# Mutating a minibinder against a rhodanese-like protein

The target is a rhodanese-like domain-containing protein from Marivivens.

Target sequence: MFQMLRSAMTPAAPANRVTVQDAIAKSKTDEVVVIDVRDISEIKASGMAEGAVHVPLATLQMKANPSSPECLDVFKSGKPVAVYCAAGGRAGMAVQALQGFGYDAHNIGGFGHWAQAGGPVRR

Starting binder sequence: MSKYEKMVEEMKKEIIERLKEKGIEPRNDLVDTMLFLVLTAVQNPKLGKEEFLKYFKEFLKKHASEEERKIIGEIAVEVVEKYLSQ

The predicted pose of the binder on its target:
């Protein structure tokens, strides 16, 4: 979201922010939902975070909308939602939309950040 | 494939085709961003054309020349208008 960066509070103002390191730790205990919003071609090229759910950015507003019959069960769990893309920009837009639906959503940057921080990866 | 997912795939193809026609590389981040903003505008019919372009221009400052931003914005508006008329 273009103006979210200019708010008096930066994104993820609450003290309970989930970082990429927090998301990796929480994923091991099933305490976070990790979402990859990249295009499928990017996942085929690099793999993705192990345990993450692939929700392309364009489908997110339907797949995460609690009022939609297509809302994925993973969004109904009550867990915090950690979102990544390639570099963090698309994840930022996704987080804004998810926060608009009332989710506890956090931008954890890019797939490279996940992998470099020691997050498990699958192909 | 759901009716919604089919519409998204058609929009994606249209955006890619229009970008290629104008000589703009349809990078994944650009196409995904255009799709997301187009879908937001279609789902929010009260969001005016100028407000849609304002959001879009701010995103594109990091990613495109001034000339490219204008072309990309025009494509996004045309796609929104096409799908609102349906």
């Amino acid at each position: 979201m273009f103006q979210m960066l200019r708010s008096a509070m930066t994104p993820a103002a609450p003290a309970n922010r989930v970082t990429v390191q927090d998301a990796i730790a929480k994923s091991k205990t099933d305490e976070v939902v990790v979402i990859d919003v990249r295009d499928i071609s990017e996942i085929k090229a690099s793999g993705m975070a192990e345990g993450a759910v692939h929700v392309p950015l364009a489908t997110l507003q339907m797949k995460a909308n609690p009022s939609s019959p297509e809302c994925l069960d993973v969004f109904k769990s009550g867990k915090p939602v950690a979102v990544y893309c390639a570099a963090g920009g698309r994840a930022g837009m996704a987080v804004q939309a998810l926060q608009g639906f009332g989710y506890d959503a956090h931008n954890i940057g890019g797939f490279g950040h996940w992998a470099q921080a020691g997050g498990p990866v699958r192909r | 494939m759901s009716k919604y997912e089919k519409m998204v795939e058609e929009m994606k193809k249209e955006i890619i085709e229009r970008l290629k026609e104008k000589g703009i590389e349809p990078r994944n981040d650009l196409v995904d961003t255009m799709l997301f903003l187009v879908l937001t505008a279609v789902q929010n019919p009260k969001l005016g054309k100028e407000e849609f372009l304002k959001y879009f221009k701010e995103f594109l400052k990091k990613h495109a020349s001034e000339e490219e931003r204008k072309i990309i914005g025009e494509i996004a508006v045309e796609v929104v208008e096409k799908y609102l008329s349906q």

All structures and binding outcomes below come from prediction, and none has been measured.

## Design 1: F36T/L37W

With F36T/L37W, computed binding goes down sharply from that of the starting design, the first incumbent. Both positions lie in the binder's helix 2, where F36 rests against target L57, Q61, M93 and A97, and L37 meets target F2. The mutant cannot be placed reliably on the target. Threonine is probably too small and polar for this largely hydrophobic patch, although the bulky tryptophan could also be responsible.

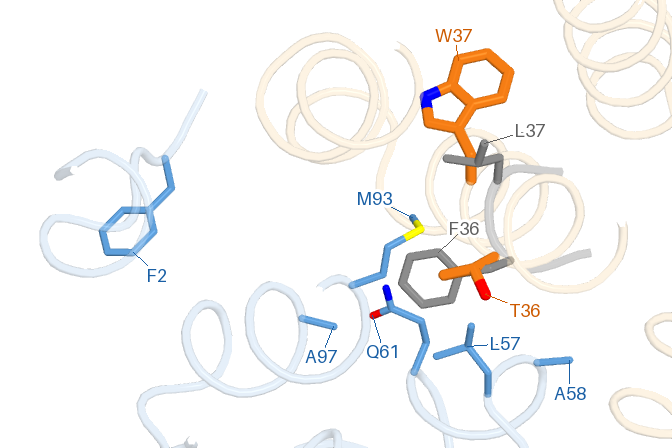
Binder mutations F36T/L37W near target F2, L57, M93 and A97, with old side chains gray, new ones orange and target residues blue. In every panel, a dashed line is a polar contact in that particular model; the text counts only contacts that most of the models share.

## Design 2: N28R/Q43H

The predicted effect of N28R/Q43H is negative. In the incumbent's helix 2, N28 hydrogen-bonds to target S41 and lies against target E42, while binder Q43 only grazes target Q61. Arginine might seem a natural partner for the glutamate, but no dependable complex emerges to show such a pairing, and either mutation could be at fault.

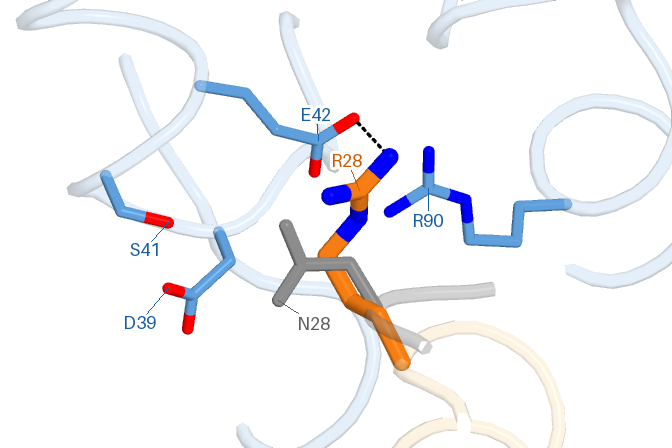
Binder mutation N28R with target D39, S41, E42 and R90.

## Design 3: F36L/Q43L

F36L/Q43L is far inferior by the score. Its placement is uncertain, so the new contacts are unknown. Since binder Q43 hardly reaches the target, suspicion falls on the loss of the F36 ring from the patch around target L57 and M93. Leucine is also hydrophobic, but may cover too little of that surface.

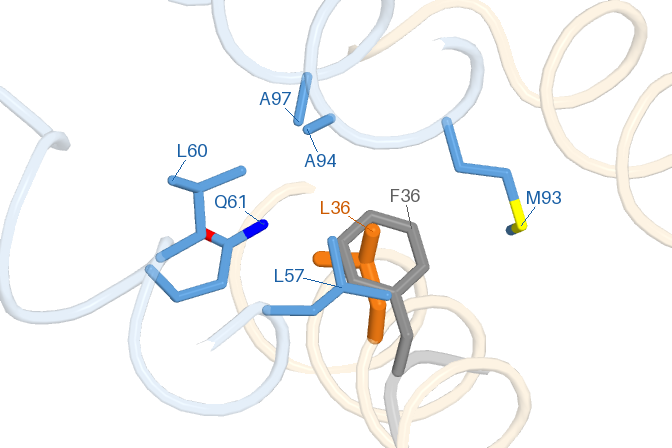
Binder mutation F36L with target L57, Q61, M93 and A97.

## Design 4: S2H/T33D

Predicted affinity decreases greatly with S2H/T33D. In the incumbent, S2 in the N-terminal loop hydrogen-bonds to target E70, and T33 in helix 2 sits against target M93. The mutant has no convincing binding mode. A charged aspartate beside methionine is plausibly costly, as is giving up the serine's hydrogen bond.

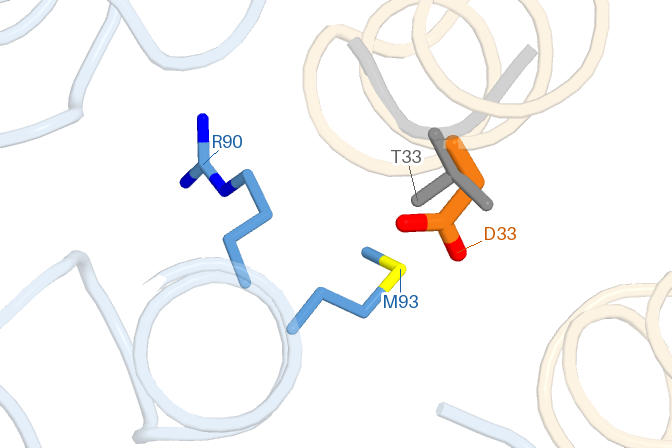
Binder mutation T33D, laid onto the incumbent's pose, with target R90 and M93.

## Design 5: L35A/T40V

L35A/T40V has a large positive predicted effect, and this design becomes the incumbent. In helix 2, L35 presses on target A58, whereas alanine only brushes it. Binder position 40 exchanges a hydrogen bond to target Q61 for packing against the same residue.

The binder also shifts, and its helix 1 gains packing contacts: Y4 with target T59, E5 with target K63, and V8 with target A58. Trimming the leucine may let that helix settle closer, though the valine's share of the gain cannot be separated.

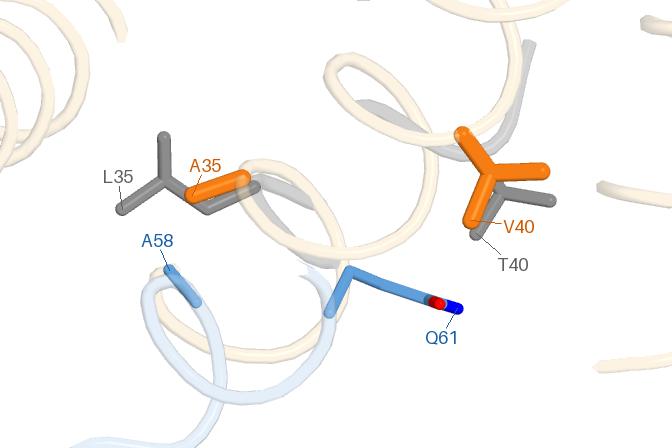
Binder mutations L35A/T40V with target A58 and Q61.

## Design 6: N28P/A35L

Computed binding goes down with N28P/A35L. Proline keeps the asparagine's contact with target E42, and the restored leucine again presses on target A58. The packing just gained by binder Y4, E5 and V8 disappears, and E5 comes near the like-charged target E70. This supports the idea that position 35 should be small, although proline may contribute by constraining the backbone.

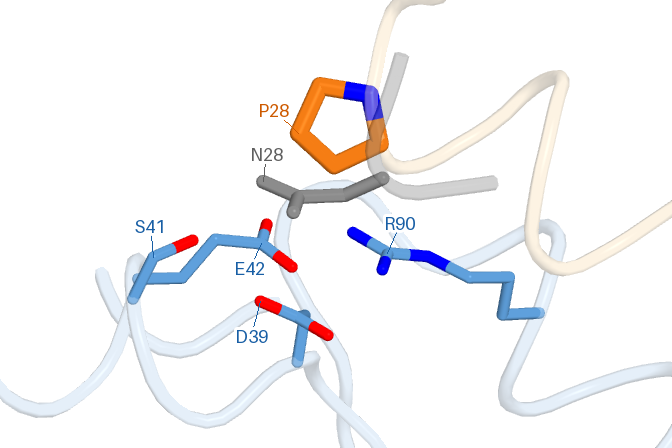
Binder mutation N28P with target D39, S41, E42 and R90.

## Design 7: E5R/K12R

For E5R/K12R, the predicted effect is strongly negative. Both helix 1 positions form salt bridges in the incumbent, E5 with target K63 and K12 with target D39. No trustworthy arrangement is found for the mutant. Reversing the charge opposite K63 is the likelier cause, since K12R keeps its positive charge, but neither mutation is tested alone.

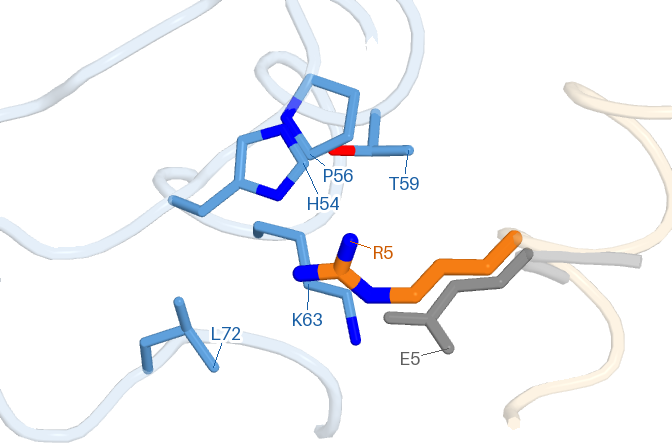
Binder mutation E5R, laid onto the incumbent's pose, with target T59 and K63.

## Design 8: N28H/Y55K

N28H/Y55K is superior by the score, and both mutations are carried forward. The incumbent's N28 lies against target E42. Histidine keeps that contact, adds packing with target D39 and hydrogen-bonds to target S41, so its polar ring seems well suited to this acidic edge. Binder position 55, in helix 3, makes no lasting target contact before or after, which points to histidine without proving its role. The gain comes despite binder V8 losing target T59 and binder F36 losing target Q61.

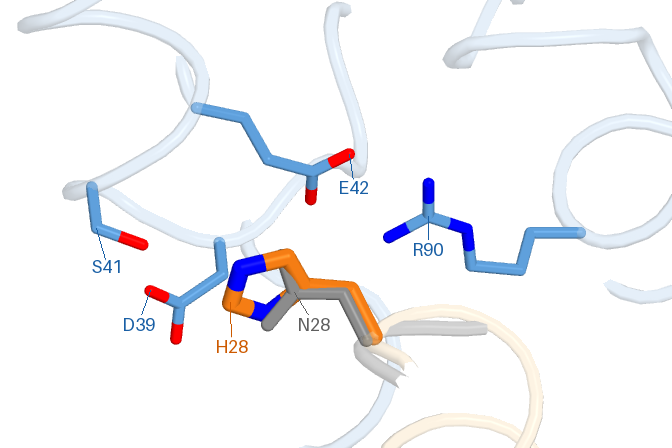
Binder mutation N28H with target D39, S41, E42 and R90.

## Design 9: A35T/L39V

With A35T/L39V, predicted affinity decreases. The two helix 2 positions trade roles: threonine now bears on target A58, while valine gives up leucine's packing there and only skims target A58 and Q61. Binder S2, F36 and L37 gain contacts with target E70, Q61 and M93 respectively, but these do not compensate. The surface appears to prefer a small residue at 35 and a longer one at 39.

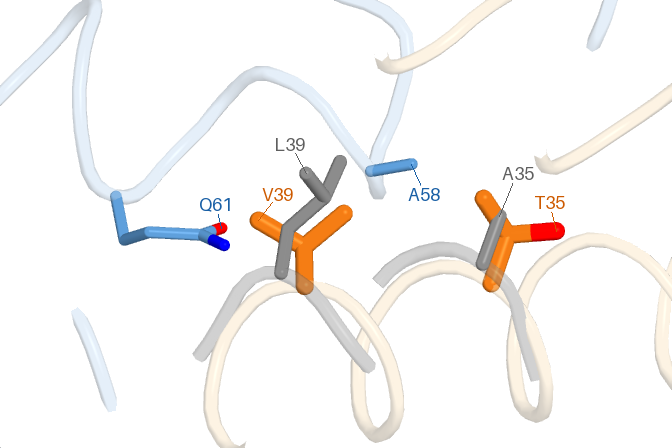
Binder mutations A35T/L39V with target A58 and Q61.

## Design 10: E50S/E51K

E50S/E51K leaves computed binding essentially unchanged, and the incumbent stays. Neither helix 3 position engages the target consistently, before or after mutation. Binder F36 regains its contact with target Q61, with no evident benefit.

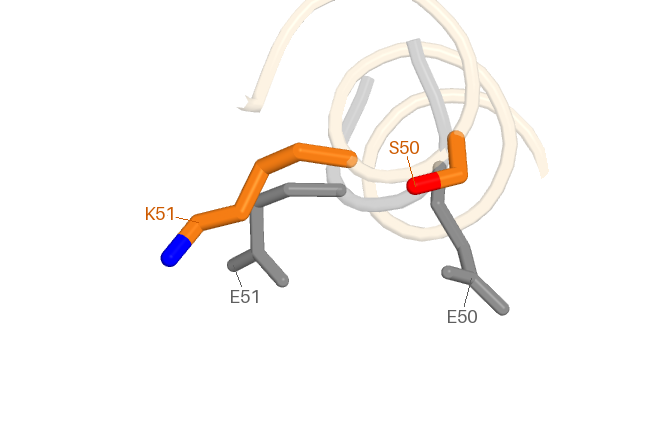
Binder mutations E50S/E51K, with no target residue near enough to draw.

## Design 11: L47E/E51K

The predicted effect of L47E/E51K is roughly neutral, so neither mutation is kept. Binder position 47 lies in a loop and, like 51, has no persistent target contact with either side chain. Binder F36 again picks up target Q61. Charge changes at these sites seem tolerated because they fall outside the interface.

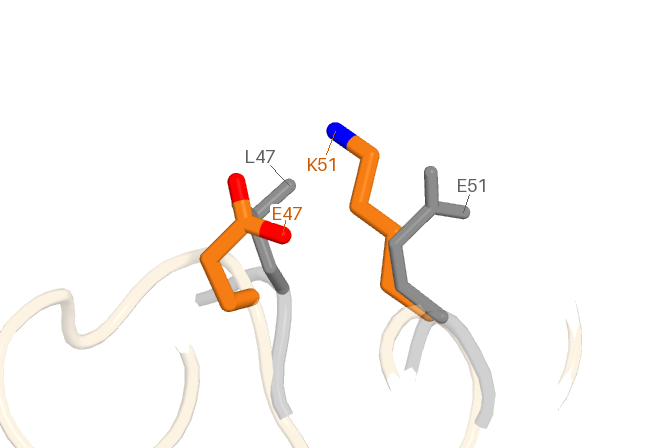
Binder mutations L47E/E51K, with no target residue near enough to draw.

## Design 12: D32E/Q43H

D32E/Q43H brings a steep decrease in predicted affinity. In helix 2, the incumbent's D32 lies against target L57 and R90 and forms a salt bridge with R90, despite the nearby negative charges of target D39 and E42. Glutamate loses the bridge and hydrogen-bonds to the backbone of target L57 and A58, while remaining near D39.

Binder position 43 loses its faint touch on target Q61, and binder L39 leaves target A58. New contacts from binder N44, L47 and E51 to target Q61, F101 and Q96 do not offset the losses. One extra methylene may be enough to misplace the charge.

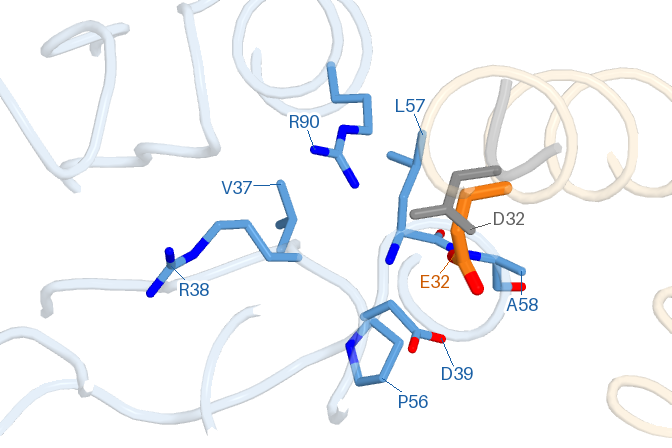
Binder mutation D32E with target D39, L57, A58 and R90.

## Design 13: T33D/F36H

By the score, T33D/F36H is much inferior to the incumbent. Binder T33 and F36 ordinarily cover target M93, with F36 also reaching target L57 and A97. The mutant docks differently. Its D33 forms a salt bridge with target R90 and hydrogen-bonds to the backbone of target A87, G88 and G89, while its H36 hydrogen-bonds to target D39. These polar contacts are apparently a poor exchange for the hydrophobic patch.

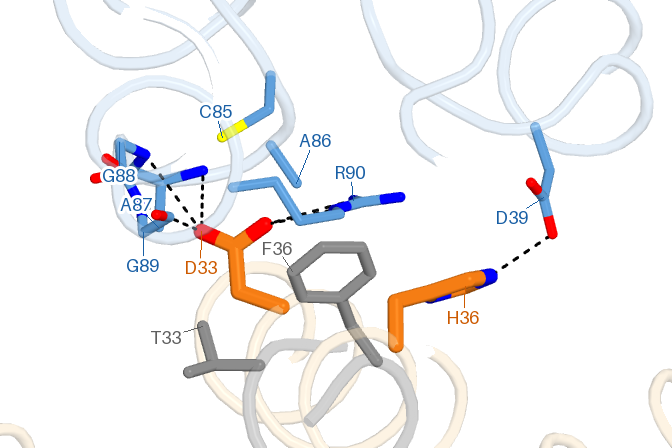
Binder mutations T33D/F36H, with the old binder laid onto the new pose, near target D39, A87, G88, G89 and R90.

## Design 14: D29K/F36Y

Computed binding goes down a long way with D29K/F36Y, and the complex cannot be modelled with confidence. In the incumbent's helix 2, D29 lies against target R90, which a lysine could repel. Tyrosine keeps the ring at binder position 36 but brings a hydroxyl toward the nonpolar target L57, M93 and A97. Either change could explain the loss.

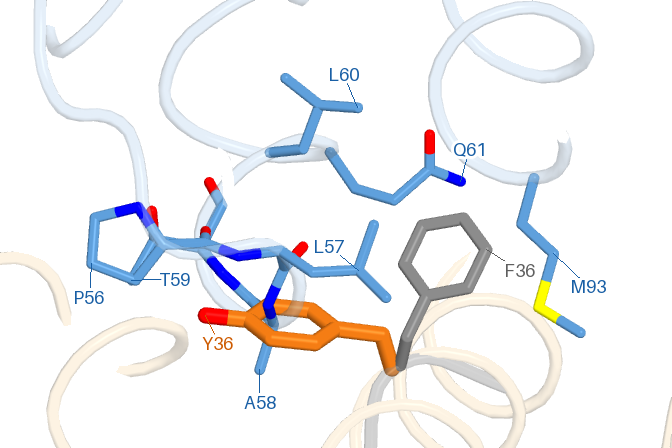
Binder mutation F36Y, laid onto the incumbent's pose, with target L57, Q61 and M93.

## Design 15: E5P/F59Y

E5P/F59Y has a large negative predicted effect. Binder E5 supplies packing and a salt bridge to target K63, and binder F59, in helix 3, touches target M93. Neither replacement holds a steady target contact. Proline may also distort helix 1, so lost contacts and backbone strain are both possible causes.

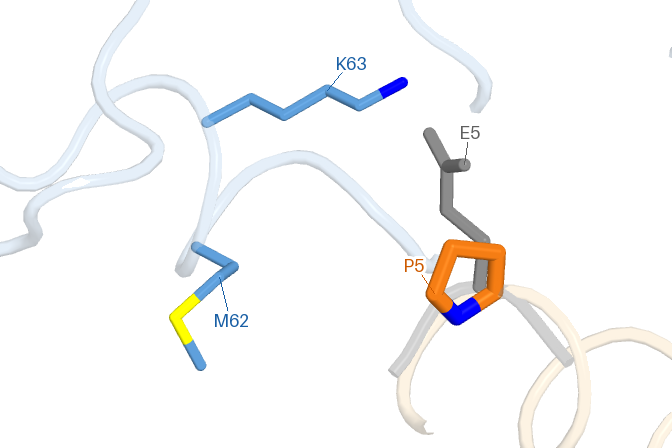
Binder mutation E5P with target M62 and K63.

## Design 16: S2A/D32E

Predicted affinity decreases sharply with S2A/D32E. Alanine removes only a marginal contact with target E70. The binder shifts, and its E32 again exchanges the salt bridge to target R90 for backbone hydrogen bonds to target L57 and A58. A similar loss with a different accompanying mutation strengthens the inference that position 32 needs the shorter aspartate.

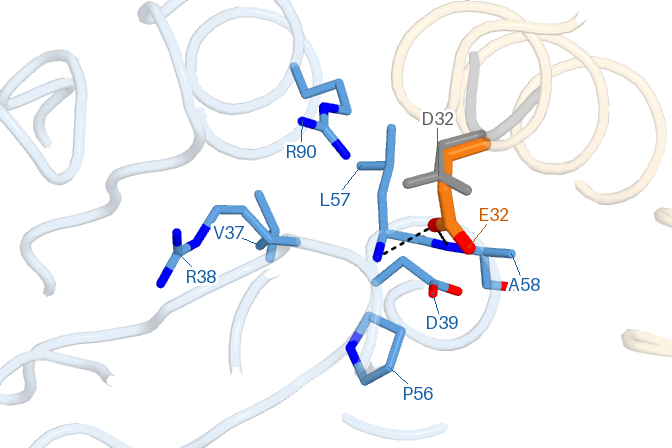
Binder mutation D32E with target D39, L57, A58 and R90.

## Design 17: Y4T/L39I

With Y4T/L39I, computed binding goes up, giving a new incumbent. In helix 1, threonine keeps tyrosine's contact with target M62, adds target T59 and hydrogen-bonds to target E70. In helix 2, isoleucine extends leucine's contact with target A58 to target Q61 and M62. Binder S2 also recovers its hydrogen bond to target E70, and binder V8 its packing with target T59. The two β-branched side chains may fit this surface more closely, though their separate effects are unknown.

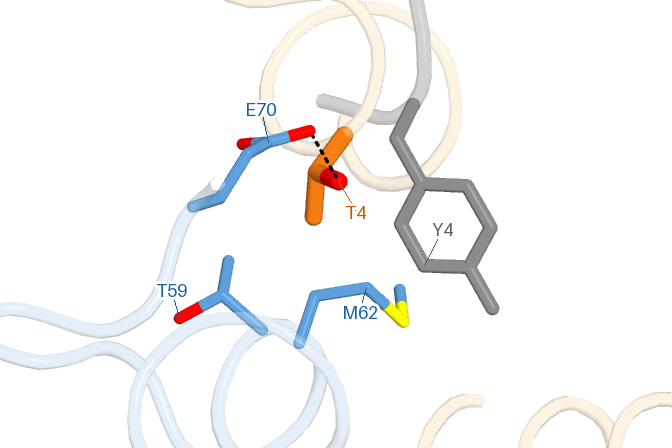
Binder mutation Y4T with target T59, M62 and E70.

## Design 18: K12L/V40P

K12L/V40P is far inferior by the score, and the incumbent stands. No reliable complex is predicted. Leucine cannot replace the salt bridge from binder K12 to target D39, and proline probably disrupts helix 2 where V40 meets target Q61. Either could be enough to unsettle the interface.

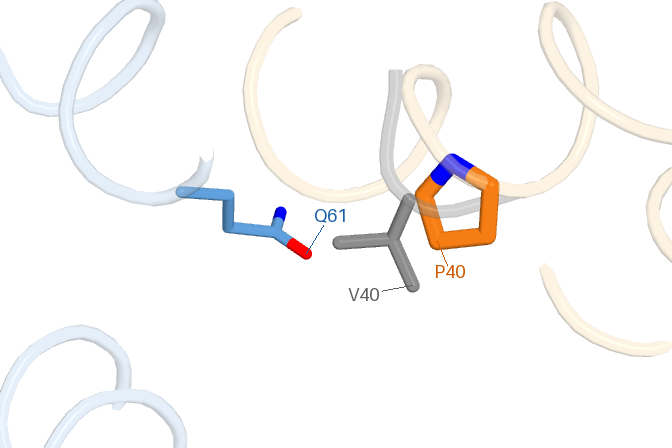
Binder mutation V40P with target Q61.

## The design carrying Y4T/N28H/L35A/L39I/T40V/Y55K

Design 17 is the best overall. Its predicted affinity is far above that of the starting design, and its interface is modelled with confidence.

Final binder sequence: MSKTEKMVEEMKKEIIERLKEKGIEPRHDLVDTMAFLVIVAVQNPKLGKEEFLKKFKEFLKKHASEEERKIIGEIAVEVVEKYLSQ

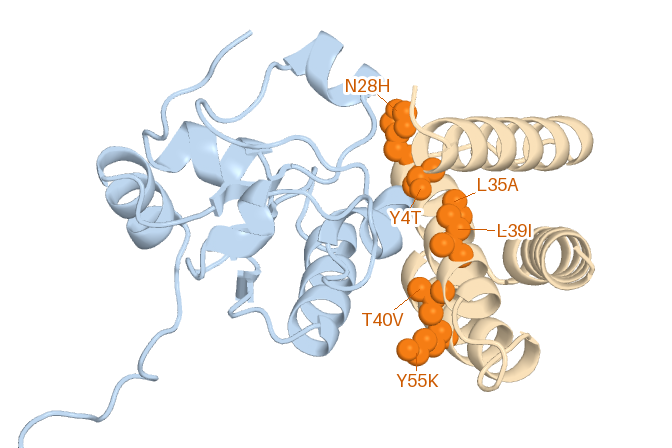
The whole final complex, with the target pale blue, the binder pale orange and side chains that differ from the start as orange spheres.

## What this target wants from a binder

Because the mutations come in pairs, preferences at single positions remain inferences. The predictions favor a largely hydrophobic center on binder helix 2, with F36 on target L57, M93 and A97, and an uncharged T33 beside M93. They also favor a small alanine at binder position 35, with branched, nonpolar I39 and V40 over target A58, Q61 and M62.

Around this center, the favored designs match charges: binder E5 to target K63, binder K12 to target D39, and binder D32 to target R90. Small hydroxyl-bearing residues at binder positions 2 and 4 suit target E70, and histidine at 28 suits target D39, S41 and E42. Binder positions 47, 50 and 51 tolerate the substitutions tried.

On the binder, the predictions argue against replacing F36, even with leucine or tyrosine, and against enlarging residue 35, shortening residue 39 or lengthening D32. They also disfavor aspartate at 33, positive charge facing target K63 or R90, removal of the salt bridges, and proline in the interface helices.